A phenylalanine at the end of a helix, between an aspartate and a second phenylalanine, is the most distinctive residue of this site on NusB, a transcription antitermination protein from Alphaproteobacteria.

The target: MSAPLPTSRRAAARLAAVQALYQLSEGAHEAREVIDQFVSVRTTEAGEGGMRPDADRGFFGELVEGSDSHRAELQPILEVALAGRTWDRVDRLVKAILLAAAYELRFRPDVPARVAINEYVEIAHDFFDQGEPGFINSVLDRVARTTRAAEFGP

The starting minibinder: DIYEALLEIVEEFKKNGGSFKDALRVLREKVKEYRRRHHHHHRRKSRRKLEFLLNFINFFLLSHDFDFEDIEKFLERFKRSE

All structures and binding outcomes here are predicted, not measured. The starting design, our first running best, has no reliable placement on the target.

## Variant 1: position 28

Phenylalanine goes in place of Arg28, in binder helix 2, with no known contacts to lose. The substitution seems inconsequential for predicted binding. Phe28 rests against target Glu48, to no evident benefit.

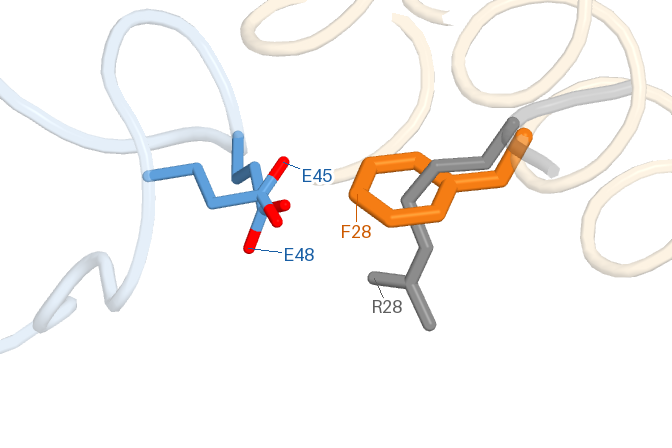
Phenylalanine (orange) in place of Arg28 (gray), with target Glu45 and Glu48 (blue). In every panel, a dashed line is a polar contact in that particular model; the description keeps to bonds found in a majority of the models.

## Variant 2: positions 28 and 35

Under the variant with lysine in place of Arg28 and methionine in place of Arg35, both in helix 2, interaction is expected to be unaffected. The binder remains unplaced.

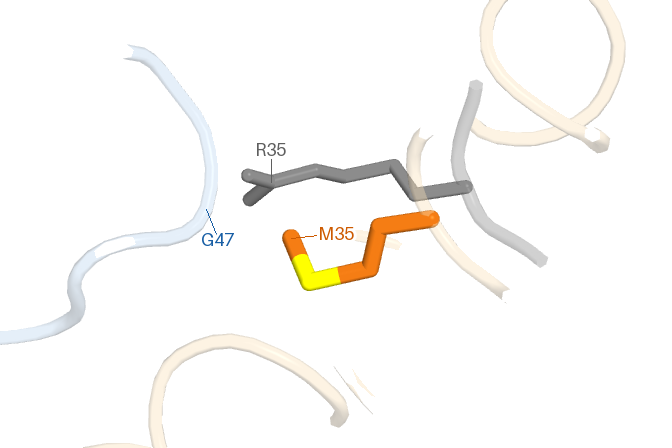
Methionine in place of Arg35, with target Gly47.

## Variant 3: positions 45 and 52

When arginine in place of Lys45 and lysine in place of Phe52 enter helix 3, predicted binding is weakened. There are no trustworthy contacts to explain why.

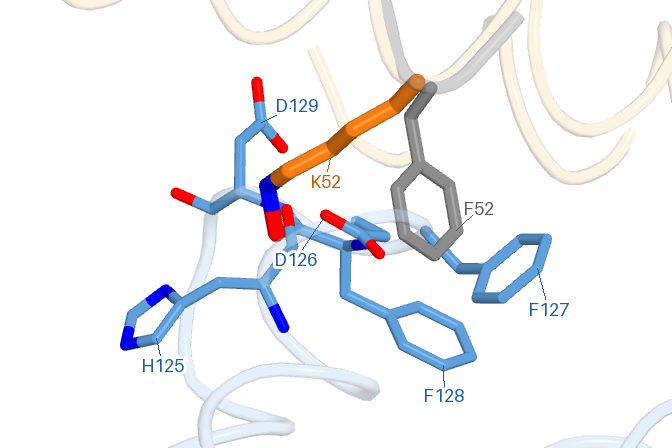
Lysine in place of Phe52, with target His125 through Asp129.

## Variant 4: positions 28 and 82

Isoleucine in place of Arg28, with proline in place of the terminal Glu82, seems to matter little for modelled binding. Docking stays uncertain.

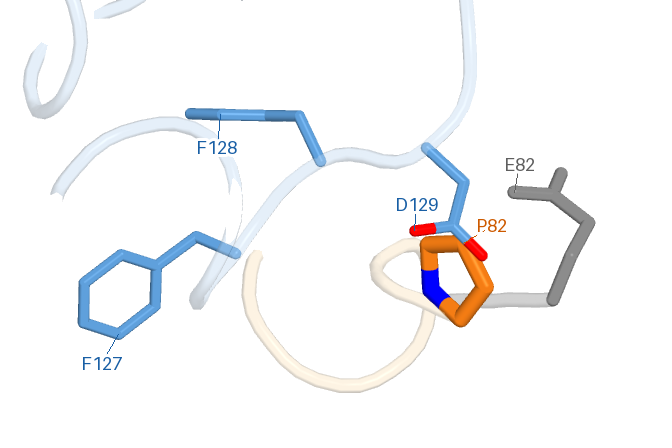
Proline in place of Glu82, with target Phe127, Phe128 and Asp129.

## Variant 5: positions 56 and 78

With methionine in place of both Phe56 (helix 3) and Phe78 (helix 4), interaction is predicted to be unaffected. No clear interface emerges.

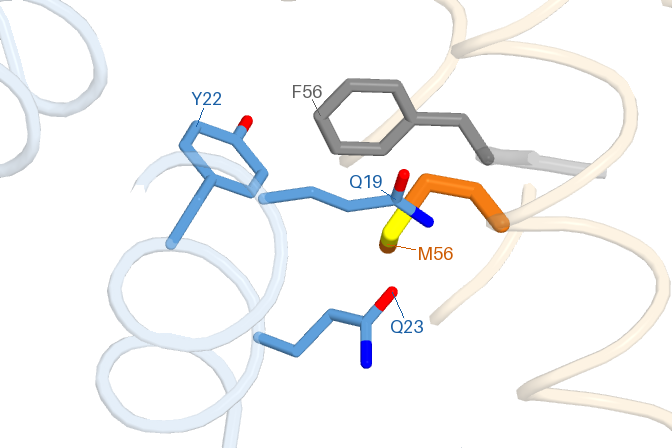
Methionine in place of Phe56, with target Gln19, Tyr22 and Gln23.

## Variant 6: position 58

When tyrosine is introduced in place of Asn58, in helix 3, computed binding is weakened. Neither version docks convincingly, so the cause is unclear.

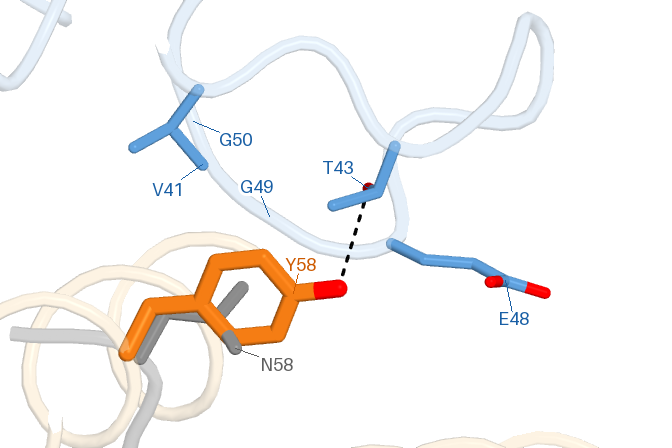
Tyrosine in place of Asn58, with target Val41, Glu48 and Gly49.

## Variant 7: positions 49 and 52

Helix 3, still without defined contacts, takes arginine in place of Lys49 and leucine in place of Phe52. The pair seems favorable to predicted binding and is carried forward.

Arg49 hydrogen-bonds to the backbone of target Asp126 and forms a salt bridge with target Asp129. Leu52 nestles against target Leu15, Asp126 and Phe127. Arginine's broad guanidinium group can serve several acceptors at once, and leucine may fit where a rigid ring does not, but neither substitution can be credited alone.

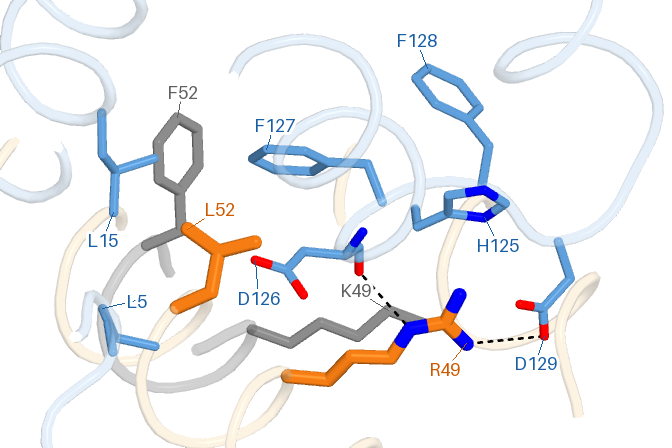
Arginine in place of Lys49 and leucine in place of Phe52, with target Leu15 and His125 through Asp129.

## Variant 8: position 35

Methionine goes in place of Arg35, which now forms a salt bridge with target Glu48. Interaction is predicted to be favored, making this the running best.

Met35 has no lasting target contact, so the contacts don't explain the gain. The same substitution brought no benefit in variant 2, alongside Lys28 in an unplaced binder.

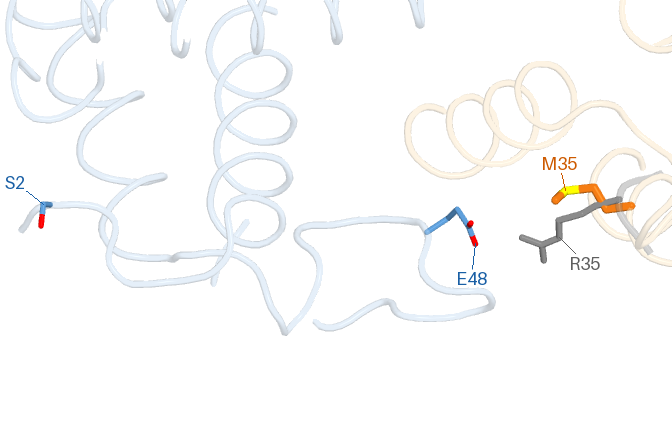
Methionine in place of Arg35, with target Ser2 and Glu48.

## Variant 9: positions 45 and 74

Methionine goes in place of Lys45, which grazes target His125, and leucine in place of Phe74, which leans from helix 4 onto target Phe127. With both introduced, predicted binding is greatly weakened.

Met45 lies along target Asp126 through Asp129, while Leu74 loses touch. The binder shifts: its Arg49 trades backbone hydrogen bonds at target His125 and Asp126 for one at Phe127, and its Leu52 leaves target Leu15 and gains Gln19. Losing either the charge or the aromatic packing could be responsible.

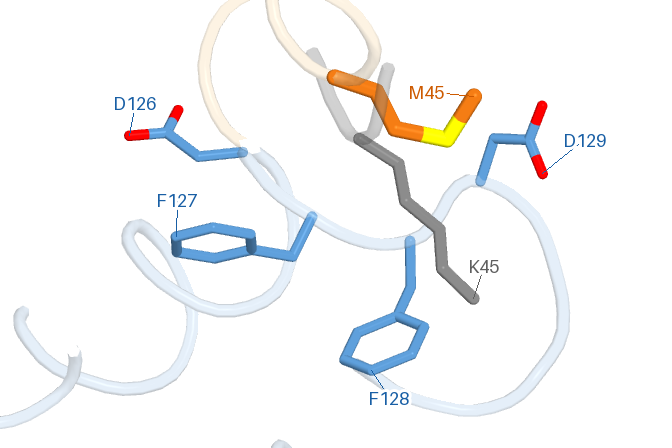
Methionine in place of Lys45, with target Asp126 through Asp129.

## Variant 10: position 45

Arginine in place of Lys45, the residue skimming target His125, seems unfavorable to predicted binding. Arg45 sits more fully against that histidine, which doesn't explain the decline, but positive charge alone is apparently not enough here.

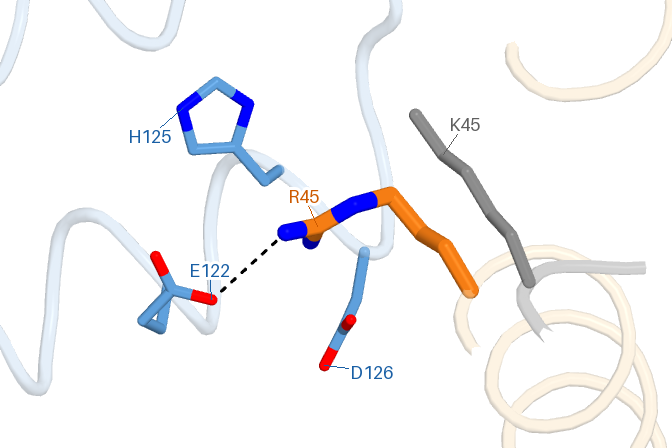
Arginine in place of Lys45, with target Glu122, His125 and Asp126.

## Variant 11: position 73

With arginine in place of Lys73, a helix 4 residue lacking a regular target partner, interaction is expected to be unaffected. Arg73 also stays off the target and keeps the charge, which probably accounts for that.

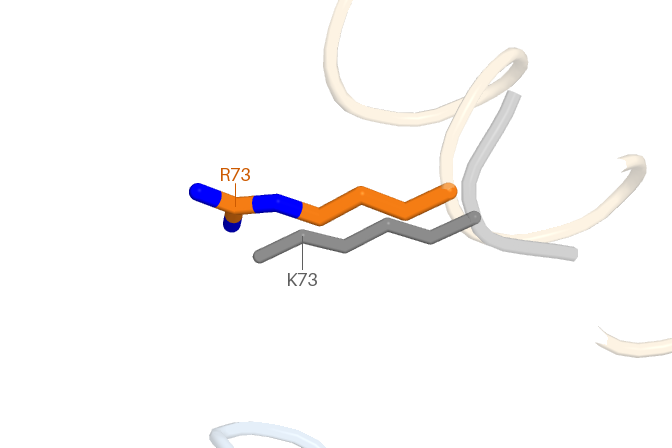
Arginine in place of Lys73, with no target residue near enough to draw.

## Variant 12: positions 48 and 56

Helix 3 takes isoleucine in place of Arg48, which packs and forms a salt bridge with target Asp126, and methionine in place of Phe56, which touches target Gln19 and Phe127. When both are introduced, modelled binding is weakened.

Ile48 meets target Leu15, Asp126 and Phe127, and Met56 moves to target Tyr22, Gln23 and Glu26. In this shifted arrangement, binder Leu52 loses target Leu15 and Asp126, suggesting that Ile48 competes for its patch.

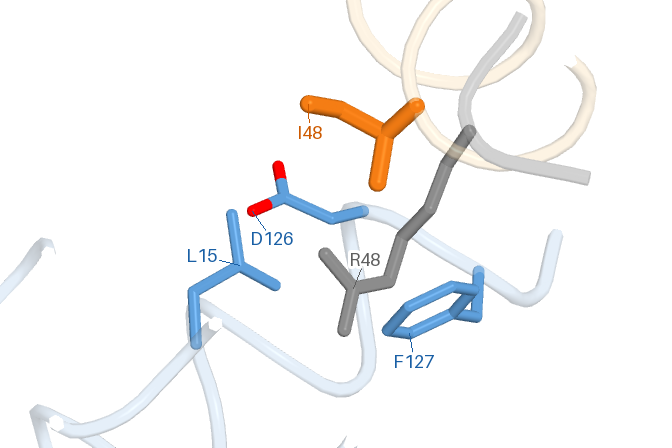
Isoleucine in place of Arg48, with target Leu15, Asp126 and Phe127.

## Variant 13: position 48

On its own, isoleucine in place of Arg48, the partner of target Asp126, seems strongly unfavorable to predicted binding. The binder no longer docks reliably, so the salt bridge probably helps anchor it.

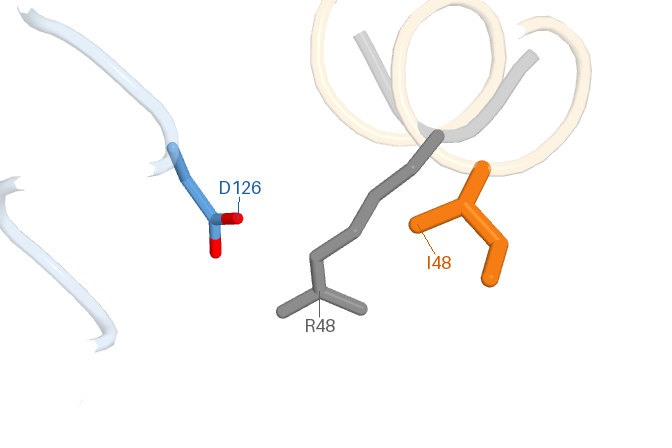
Isoleucine in place of Arg48, overlaid on the earlier pose beside target Asp126.

## Variant 14: positions 1 and 56

Glycine goes in place of Asp1, which has no persistent target contact, and methionine in place of Phe56, which lies against target Gln19 and Phe127. Under this variant, interaction is predicted to be favored, and both substitutions are kept.

Gly1 remains free of the target, and Met56 retains both partners. A flexible side chain may settle there more comfortably than a ring, but an effect of Gly1 can't be excluded, and Met56 brought no net gain in variants 5 and 12.

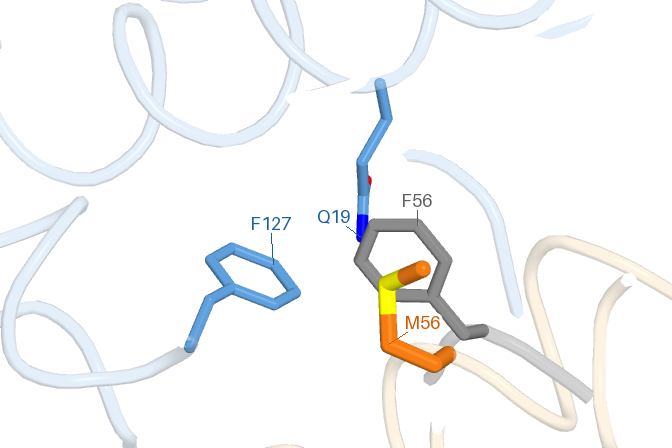
Methionine in place of Phe56, with target Gln19 and Phe127.

## Variant 15: positions 48 and 81

Isoleucine goes in place of Arg48, still paired with target Asp126, and asparagine in place of Ser81, which hydrogen-bonds from helix 4 to target Asp129. When these enter the running best, predicted binding is sharply weakened.

The binder docks differently, with Ile48 on target Leu15, Asp126 and Phe127, and Asn81 on target Phe128. Variant 13 suggests that losing Arg48 is damage enough; the share of Asn81 is unknown.

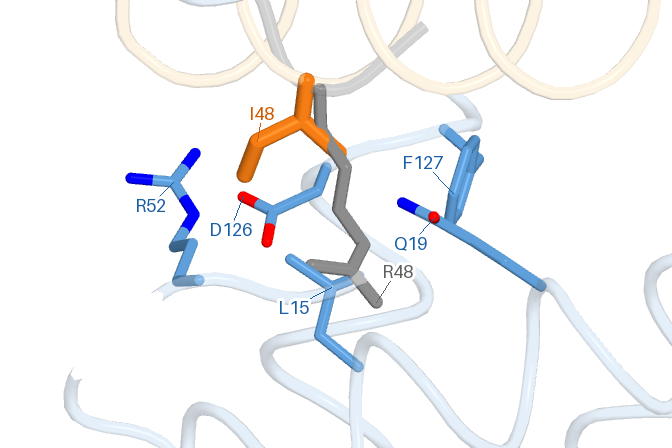
Isoleucine in place of Arg48, with target Leu15, Gln19, Asp126 and Phe127.

## Variant 16: position 48

Tyrosine in place of Arg48, opposite target Asp126, seems highly unfavorable to computed binding. Tyr48 finds target Leu15, Asp126 and Phe127, as isoleucine does, and the binder adopts another pose. Uncharged packing apparently cannot replace the ion pair.

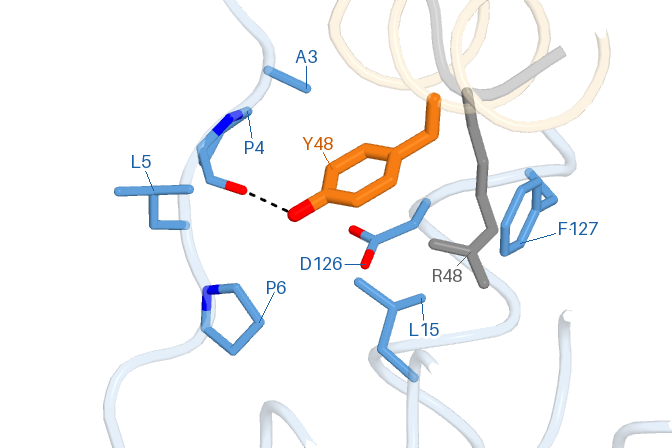
Tyrosine in place of Arg48, with target Leu15, Asp126 and Phe127.

## Variant 17: position 62

Glycine goes in place of Leu62, a helix 3 residue that covers target Gln37, Val41, Gly49 and Gly50. Interaction is expected to be heavily disfavored.

Gly62 holds none of those contacts, and the binder sits differently. Glycine removes a hydrophobic side chain and tends to loosen helices; both effects may contribute.

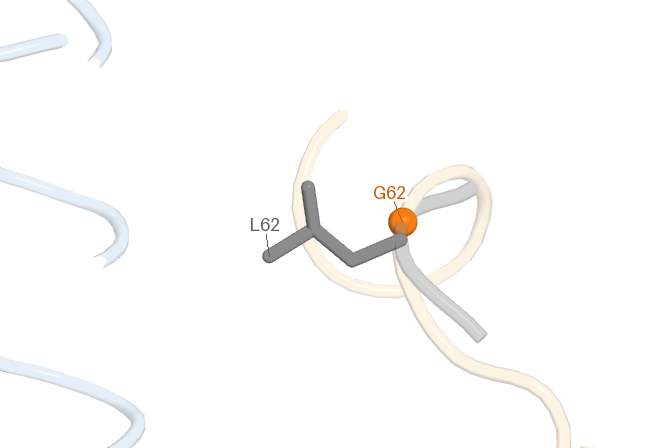
Glycine in place of Leu62, with no target residue near enough to draw.

## What this target wants

The overall best is variant 14, predicted to bind far better than the start, with a confidently modelled interface. It carries Gly1, Met35, Arg49, Leu52 and Met56.

Its sequence: GIYEALLEIVEEFKKNGGSFKDALRVLREKVKEYMRRHHHHHRRKSRRRLELLLNMINFFLLSHDFDFEDIEKFLERFKRSE

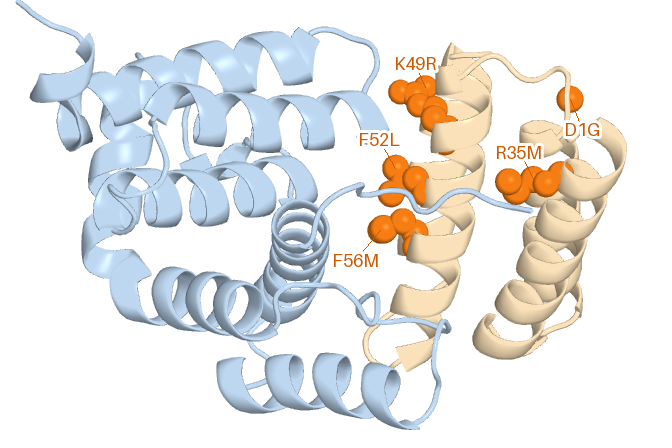
The final complex, with the target pale blue, the binder pale orange and the substituted side chains as orange spheres.

The predictions favor positive side chains on helix 3 facing the target's aspartates: Arg48 for Asp126, and Lys45 and Arg49 for Asp129, with Arg49 also bonding to backbone. Around target Phe127 they favor a hydrophobic cluster of aliphatic Leu52, flexible Met56 and aromatic Phe74 and Phe78. Further along, binder Leu62 covers target Val41 and its neighbors.

Other modelled contacts are untested by substitution. Binder Phe59 and Phe66 pack against target Tyr22 and Gln23, while binder Asn55 and Asp65 supply hydrogen bonds. Binder Asp70 and Arg77 pair with target Arg92 and Asp91, respectively.

The predictions argue against isoleucine or tyrosine at binder position 48, glycine at 62, arginine at 45, and Met45 combined with Leu74. They don't reward every salt bridge, though: the design fares better with methionine in place of Arg35, while every variant that gives up Arg48 fares worse.